How does an antibody grip a surface where oily and aromatic side chains lie among charges of both signs? This site on a DUF3601 domain-containing protein from Pseudomonadota asks a binder to cover nonpolar patches on strands and loops while leaving nearby charged groups either a partner or access to water.

The target sequence is: MIGNGSPKGAYSERGVGHGYSLMEPGKRYRVIKAFKDFDGQEHPVGEEWTYVGTAFLSYDDGRSIFVSLDGEKEWHIRMQDRAEEQGPILDNLRDYIAAL

The starting antibody Fv is: VH: QVQLTESGPGLVAPSQSLSITCTVSGFSRTSDLVHWVRQPPGKGLEWLVVIKSSGTAYYNSALKSRLSISKDNSKSQVFLKMNSLQTDDTAMYYCARGPVMEYWGQGTTLTVSS VL: DIELTQSPATLSVTPGDSVSLSCRASQSIVLFLHWYQQKSHESPRLLIKYANTLESGIPSRFSGSGSGTDFTLSINSVETEDFGMYFCQQSSESTLTFGGGTKLEIK

A model of the two together, with the target as the first chain:
């Protein structure tokens, strides 16, 4: 995970702590199939993080996934829930990430 | 390279309607969202509306009753209509593309004057 | 609608100074806050997206910080081409809004 790291609490303390798909706040997950997010960043097999929360922005079909890599910084994984973007990944998220 | 070009009537009388066009060219990962933003002379930016590739639109709540937006995908054009123009609708009108308005046109000036 | 309040309204500086511009939201917008520069007679230009992510092609002297309601745009060692207007904009809900702007001018 590169760029965009935010201080602890930047997302987790802002009311985004809801489950999404297989993910529950505070639980840990591992990438099992590589994928590219909206910003073009790769998320390789073996990448691990704690799920923090999510937001959905209907005007752009934006599914924001917030994670923590180290308990000290929080990260924004930007996805767009459209067929030509990350919709297929979001619809099949169990193929890309697994619970630890 | 992404390019946006606005075109409009320039001068319009009060109580009439504005129709302005945004023509979009080039390739972008954010190409499915188009916004309209206006700026009165010497003042700040006011967001007006966004249209998604599906045709669904979200409007500035204060202006919603006077605005409509539509698109023609075959021509890569987005159309803004604003009814019941008044002199305080005088502004530069921009179209912008992307979820975070990554790309902006040069703007087209609308003057509403009798 | 979410109101964004920018301060100061005007900031007068000498090239080489480092400055900070403030944007405050009327409610939490998490990090859905973006910064734009607008030079005289030009269209706005995106500088920072999602509070702290530098847009491609923007000089590294620009940086953003903050979350929730309080956000800051920082310019380390202002250059002559940096003078102009700076706007913040939120995208945390379907009605988008801009702040009133901060004018950065030469002292």
């Amino acid at each position: 995970m590169i760029g965009n790291g935010s201080p602890k609490g930047a997302y987790s303390e802002r009311g985004v702590g809801h489950g999404y798909s297989l993910m529950e706040p505070g639980k840990r997950y591992r990438v099992i199939k590589a994928f590219k997010d909206f910003d073009g960043q790769e998320h390789p097999v073996g990448e691990e993080w704690t799920y923090v929360g999510t937001a959905f922005l209907s005007y752009d079909d934006g599914r924001s996934i917030f994670v923590s890599l180290d308990g000290e910084k929080e990260w924004h994984i930007r996805m767009q829930d459209r067929a030509e973007e990350q919709g297929p990944i979001l619809d099949n998220l169990r193929d890309y990430i697994a619970a630890l | 390279q992404v390019q946006l070009t606005e075109s409009g009537p320039g001068l319009v009388a009060p109580s009439q309607s504005l129709s302005i066009t945004c023509t979009v060219s080039g390739f972008s990962r954010t190409s499915d969202l188009v916004h309209w933003v206006r700026q009165p002379p010497g003042k700040g930016l006011e967001w007006l509306v966004v249209i998604k590739s599906s045709g669904t639109a979200y409007y500035n709540s204060a202006l919603k009753s006077r605005l409509s937006i539509s698109k023609d995908n075959s021509k890569s054009q987005v159309f803004l209509k604003m009814n019941s123009l008044q002199t305080d609708d005088t502004a530069m009108y921009y179209c912008a593309r992307g979820p975070v308005m990554e790309y902006w046109g040069q703007g087209t000036t609308l003057t509403v004057s009798s | 609608d979410i109101e964004l309040t920018q301060s100061p309204a005007t900031l007068s500086v000498t090239p080489g100074d480092s400055v900070s511009l403030s944007c405050r939201a009327s409610q939490s917008i998490v990090l859905f806050l973006h910064w734009y520069q607008q030079k005289s007679h030009e269209s706005p230009r995106l500088l920072i997206k999602y509070a702290n992510t530098l847009e491609s092609g923007i000089p590294s002297r620009f940086s953003g910080s903050g979350s929730g309601t309080d956000f800051t745009l920082s310019i380390n060692s202002v250059e002559t081409e940096d003078f102009g207007m700076y706007f913040c904009q939120q995208s945390s809900e379907s009605t988008l809004t801009f702040g009133g702007g901060t004018k950065l001018e030469i002292k």

Every structure here is modelled, so read each effect on binding as computed rather than measured. Binder residues carry H: for heavy chain or L: for light chain, target residues have no prefix, and numbering runs sequentially along each chain. Each mutant is built from, and compared with, the best design so far, called the reference.

Problem. L:L31 rests against Y11, and L:S91 against Y59. Is the mutant with L:L31P and L:S91A predicted to bind less well than the starting design?

Solution. No, better binding is predicted, and both swaps are kept. The proline retains Y11 and adds F66. The alanine's backbone hydrogen-bonds to Y59, while that of H:P99 stops doing so. Wider nonpolar contact may help, though neither swap is tested alone.

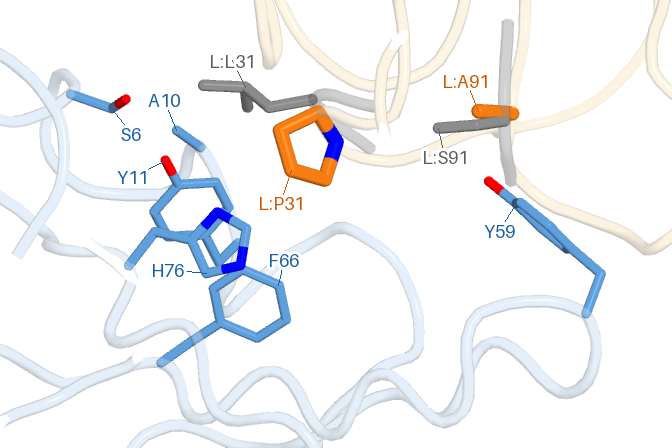
L:L31P and L:S91A near Y11, Y59 and F66, with old side chains gray, new ones orange and target residues blue. Each close-up shows one of several predicted models, with close polar atoms joined by dashes; the discussion ignores those that don't recur across predictions.

Problem. H:R29 forms a salt bridge with E85, while L:Y50 lies against H76 and R78 and hydrogen-bonds to the latter. Do H:R29S and L:Y50D leave predicted affinity intact?

Solution. No, predicted affinity drops sharply. The serine only grazes E85, and L:V30 loses R14 and V16. The aspartate gains a salt bridge to R78 and a hydrogen bond to H76, but these exposed polar links apparently cannot repay the lost ring and E85 bridge.

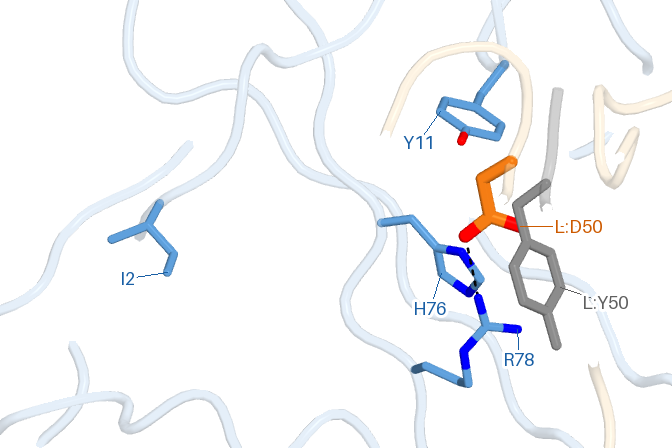
L:Y50D beside H76 and R78.

Problem. H:Y58 touches Y59, L:V30 touches Y11, R14 and V16, and L:N52 hydrogen-bonds to S6. How does the mutant with H:Y58F, L:V30I and L:N52Y compare in computed affinity?

Solution. It is predicted to fall far short of the reference. The phenylalanine keeps Y59, the isoleucine keeps only R14, and the tyrosine spreads over S6, P7, A10 and Y11. Elsewhere, the H:R29 bridge to E85 and the L:S67 hydrogen bond to A10 vanish. Those losses may matter, but the contacts single out no swap.

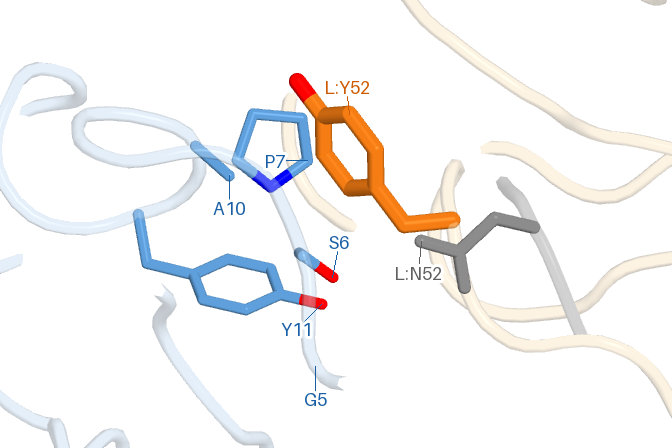
L:N52Y beside S6, P7, A10 and Y11.

Problem. H:L33 meets Y59 and D60, L:F32 covers A55, L57 and S64, and L:S94 brushes Y59. With H:L33V, L:F32I and L:S94D, is modelled binding tighter or looser?

Solution. Looser, by prediction. The valine retains only D60, the isoleucine only L57, and the aspartate finds no lasting partner. Other heavy-chain residues pick up Y59, but the smaller nonpolar side chains probably fill the interface less well.

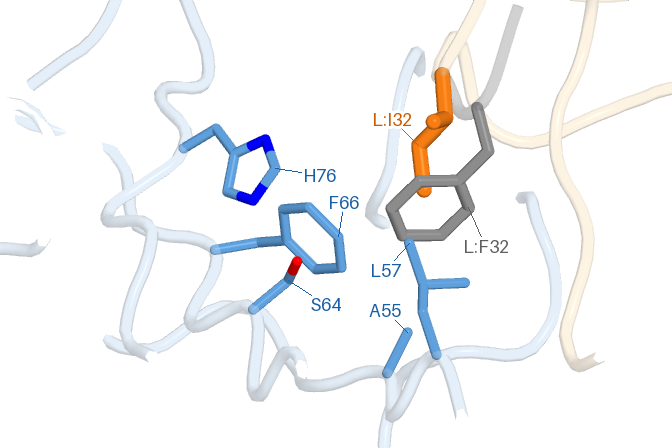
L:F32I beside A55, L57 and S64.

Problem. H:R29 pairs with E85, and L:K49 sits near the likewise positive R78. Is predicted affinity lower or higher after H:R29N and L:K49R?

Solution. Lower, in the model. The asparagine scarcely reaches E85, while the new arginine bridges to D39 but remains close to R78. A plausible reading is that a useful ion pair goes while the repulsion stays.

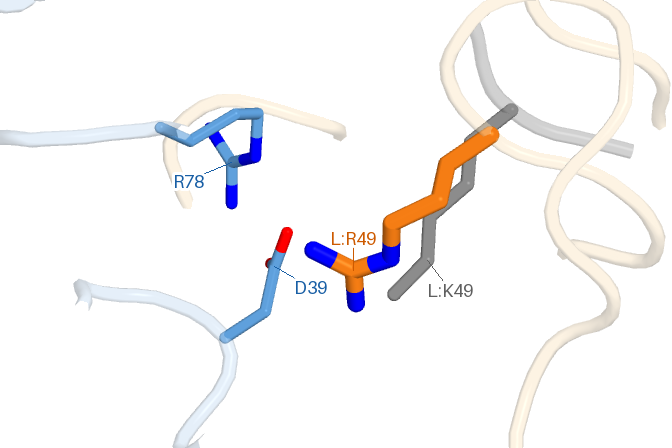
L:K49R with D39 and R78.

Problem. L:P31 contacts Y11 and F66, L:F32 contacts A55, L57 and S64, and L:Y50 contacts H76 and R78. Is the mutant with L:P31V, L:F32Q and L:Y50Q expected to hold on more tightly?

Solution. Seemingly not; its predicted grip loosens greatly. No reliable bound arrangement emerges, so new contacts cannot be read. Flexible, polar glutamines are probably poor substitutes for rings lying across the target's strands.

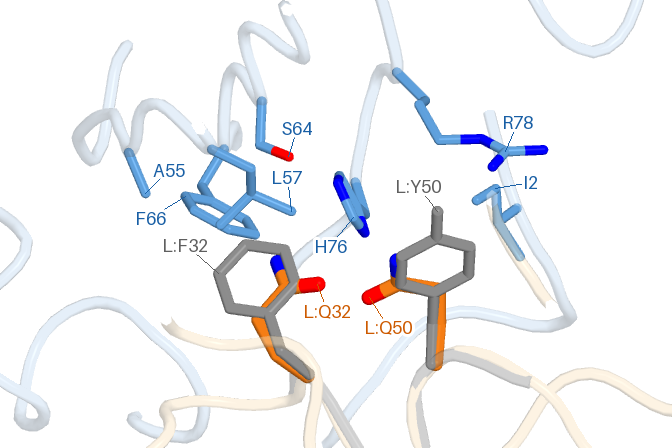
L:F32Q and L:Y50Q, overlaid on the reference pose, near L57, H76 and R78.

Problem. H:R29 bridges to E85, H:E102 has no stable target contact, and L:S94 skims Y59. Should we expect weaker binding from H:R29L, H:E102D and L:S94D?

Solution. Yes, weaker binding is expected. L:D94 hydrogen-bonds to S58 and the backbone of H:S31 to R82, but neither H:L29 nor H:D102 engages the target. Losing the arginine's charge is a likely cost, since leucine cannot pair with a carboxylate.

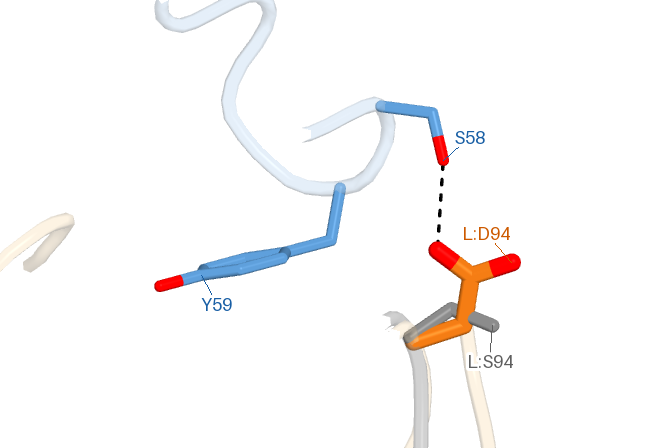
L:S94D beside S58 and Y59.

Problem. H:Y58 leans on Y59, H:P99 fits against F38 and D60, and the backbone of L:A91 hydrogen-bonds to Y59. Does predicted affinity survive H:Y58F, H:P99D and L:A91S?

Solution. No, computed affinity drops steeply, and the binder's placement becomes uncertain. One suspect is the aspartate, which removes proline's constraint on the loop and puts negative charge where D60 could repel it.

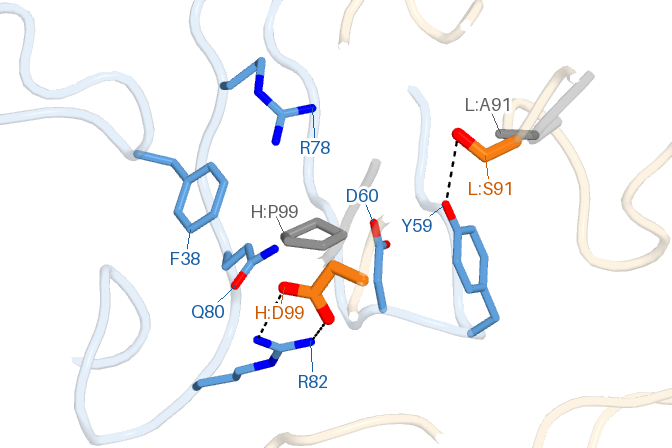
H:P99D and L:A91S near F38, Y59 and D60.

Problem. H:Y58 contacts Y59, L:V30 contacts Y11, R14 and V16, and L:T95 makes no persistent contact. How does the mutant with H:Y58F, L:V30I and L:T95G measure up?

Solution. It outperforms the reference in predicted affinity and replaces it. The phenylalanine touches S58 and Y59, and the isoleucine Y11 and V16. H:V50 now reaches Y59, and L:F32 trades S64 for F66 and H76. The glycine has no steady partner but may let its loop settle differently. The other two swaps also appear in an earlier, much poorer mutant, so context seems to matter.

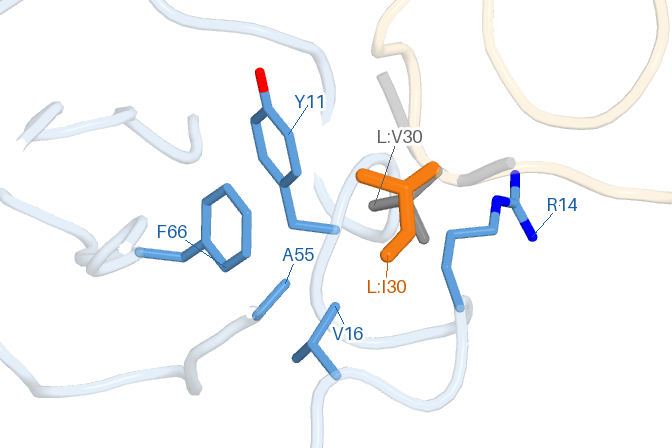
L:V30I beside Y11, R14 and V16.

Problem. H:S53 grazes E84 and L:I29 grazes R14, while L:T53 touches I2 and hydrogen-bonds to the backbone of G3. Do H:S53A, L:I29R and L:T53V make computed binding tighter or looser?

Solution. Much looser, the model predicts. The alanine and valine lose touch with the target, the arginine only brushes R14 and G15, and L:I30 and L:P31 let go of Y11. Valine has threonine's shape without its hydroxyl, which may account for part of the loss; the arginine may also disturb its own loop.

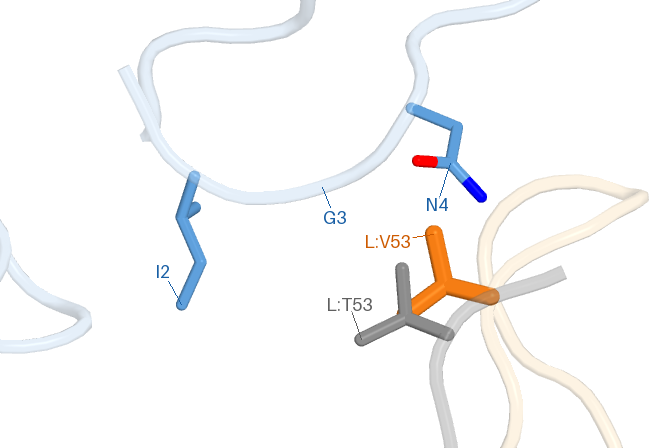
L:T53V beside I2, G3 and N4.

Problem. H:M101 has no lasting target contact, L:K49 bridges to D39 but lies near R78, and L:N52 hydrogen-bonds to S6. Is predicted affinity lower or higher after H:M101F, L:K49E and L:N52Y?

Solution. Higher, as computed, and this mutant becomes the reference. The tyrosine lies along S6, P7 and A10, the glutamate lightly touches I2 and R78, and the phenylalanine makes no steady contact. Relief of repulsion near R78 and broader loop coverage may outweigh the lost D39 bridge. Still, L:N52Y also occurs in a much poorer mutant, so we cannot credit it alone.

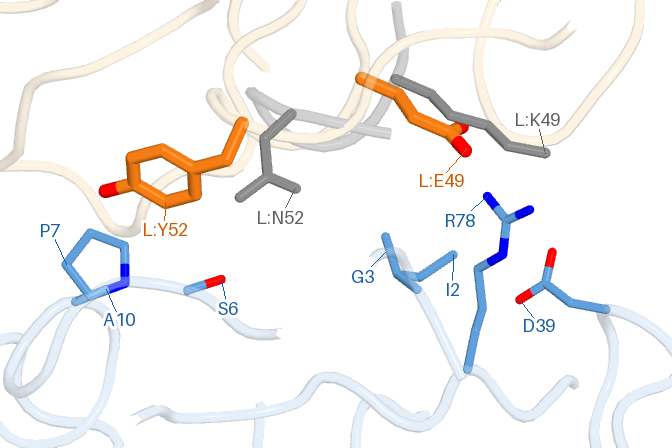
L:N52Y and L:K49E near S6, P7, A10, D39 and R78.

Problem. H:R29 now engages both F38 and E85. L:Y50 contacts I2 and H76 and hydrogen-bonds to R78, and L:Y52 covers S6, P7 and A10. Do H:R29M, L:Y50F and L:Y52P tighten the predicted hold?

Solution. Seemingly not; the modelled grip is far looser. The methionine and proline make no lasting contacts, and L:T53 slips off I2 and G3. The phenylalanine stays against H76 and R78 but loses I2 and the hydrogen bond. Several separate losses probably add up.

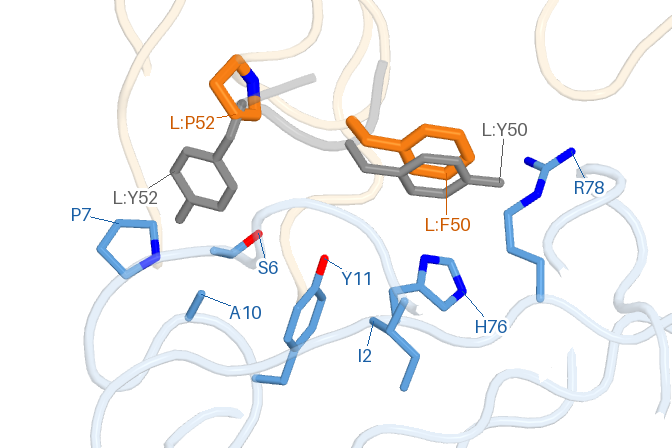
L:Y50F and L:Y52P near I2, S6, P7, H76 and R78.

Problem. H:K52 bridges to D61, hydrogen-bonds to the backbone of S58 and lies along Y59. L:I30 touches R14, and L:Y52 touches S6, P7 and A10. Is weaker binding to be expected with H:K52L, L:I30R and L:Y52K?

Solution. Yes, far weaker binding is expected, and the modelled complex is too uncertain to interpret. Chemistry suggests two liabilities: leucine cannot make the lysine's polar bonds, and the new arginine may repel R14.

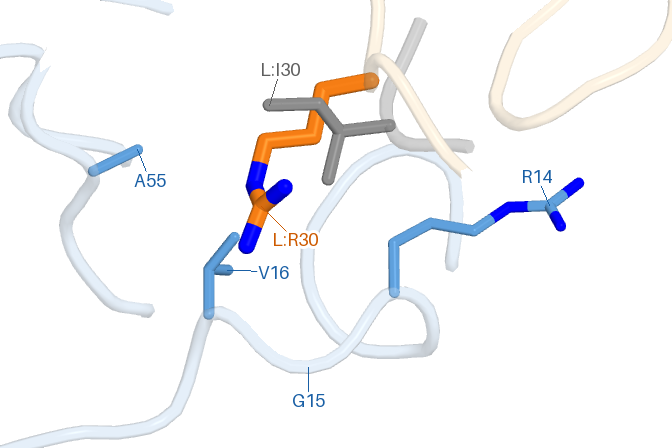
L:I30R beside R14, G15 and V16.

Problem. H:F58 meets Y59, L:I30 meets R14, and L:F32 nestles among Y11, L57, F66 and H76. Do H:F58Y, L:I30L and L:F32L leave computed affinity intact?

Solution. No, predicted affinity falls a long way. L:L30 actually spreads over Y11, R14, V16 and F66, but L:L32 keeps only L57, just as isoleucine does there. This hollow seems to need a broad ring, and a neighbour's extra contacts apparently do not compensate.

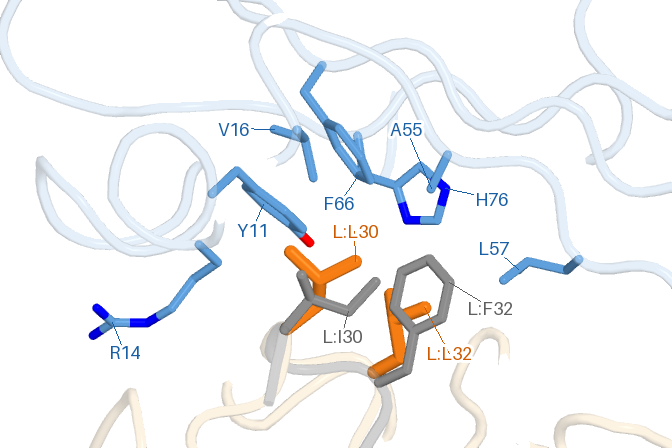
L:F32L and L:I30L near Y11, R14, L57, F66 and H76.

Problem. L:E93 skims F56, L57 and Y59, L:G95 just reaches Y59, and L:L96 presses against it. How does the mutant with L:E93R, L:G95I and L:L96R compare with the reference?

Solution. Its computed affinity falls far short, and no trustworthy binding geometry results. Charge in place of leucine may spoil the nonpolar seat for Y59, and isoleucine may forbid a loop shape that glycine allows.

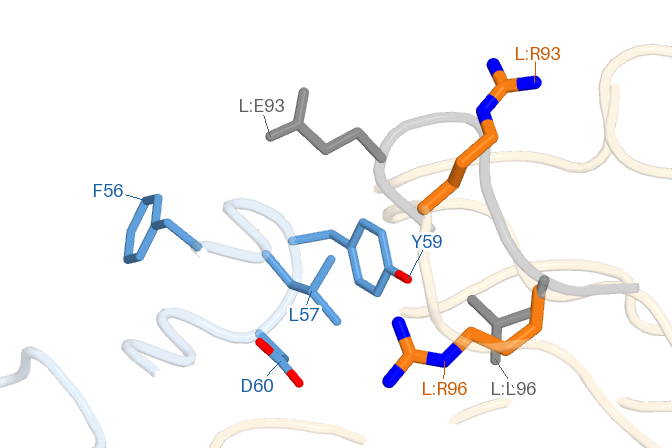
L:E93R and L:L96R, overlaid on the reference pose, near F56, L57 and Y59.

Problem. H:P99 rests against F38 and R78, L:I30 against R14, and L:E93 lightly meets F56, L57 and Y59. Is the mutant with H:P99V, L:I30R and L:E93K expected to bind more tightly or more loosely?

Solution. Far more loosely, by prediction, and the model cannot place it with assurance. Added positive charge near R14 and the loss of proline's compact ring are both plausible causes.

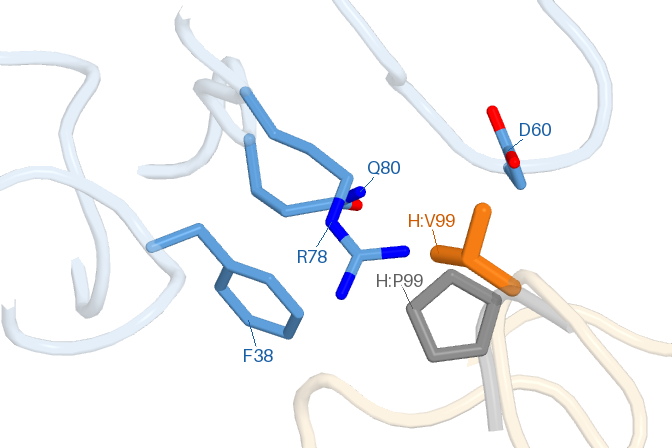
H:P99V, overlaid on the reference pose, near F38, D60 and R78.

The best design is therefore the mutant that adds H:M101F, L:K49E and L:N52Y to the retained L:L31P, L:S91A, H:Y58F, L:V30I and L:T95G. It is predicted to bind far better than the start, with a confidently modelled interface.

Its sequence is: VH: QVQLTESGPGLVAPSQSLSITCTVSGFSRTSDLVHWVRQPPGKGLEWLVVIKSSGTAFYNSALKSRLSISKDNSKSQVFLKMNSLQTDDTAMYYCARGPVFEYWGQGTTLTVSS VL: DIELTQSPATLSVTPGDSVSLSCRASQSIIPFLHWYQQKSHESPRLLIEYAYTLESGIPSRFSGSGSGTDFTLSINSVETEDFGMYFCQQASESGLTFGGGTKLEIK

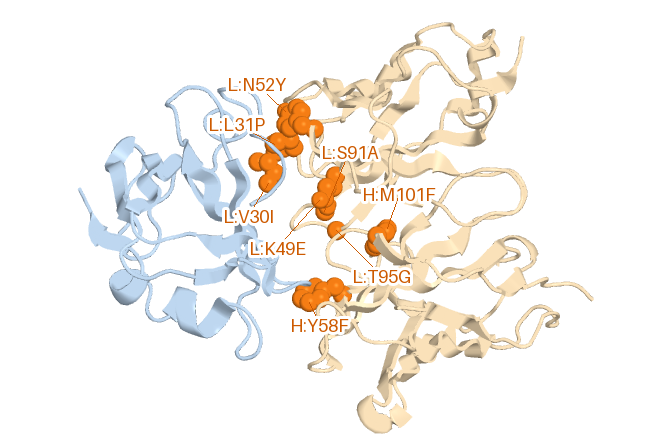
The whole final complex, with the target pale blue, the binder pale orange and side chains that differ from the start as orange spheres.

What, then, does this target want? Because the swaps come in groups, each positional lesson is an inference. The predictions favor aromatic rings over the strands: phenylalanine at L:32 against L57, F66 and H76, and tyrosine at L:50 against H76 and R78. They favor a nonpolar seat for Y59, built from H:V50, H:F58 and L:L96, with H:P99 beside F38. Along the target's N-terminal stretch, L:I30, L:P31, L:Y52 and L:T53 provide the cover.

They also favor matched charges, with arginine at H:29 for E85, lysine at H:52 for D61 and perhaps glutamate at L:49 near R78. They disfavor trading the rings at L:32 and L:50 for smaller or polar groups, removing those heavy-chain salt bridges, and placing positive charge near R14 or in the seat for Y59, or negative charge at H:99 beside D60.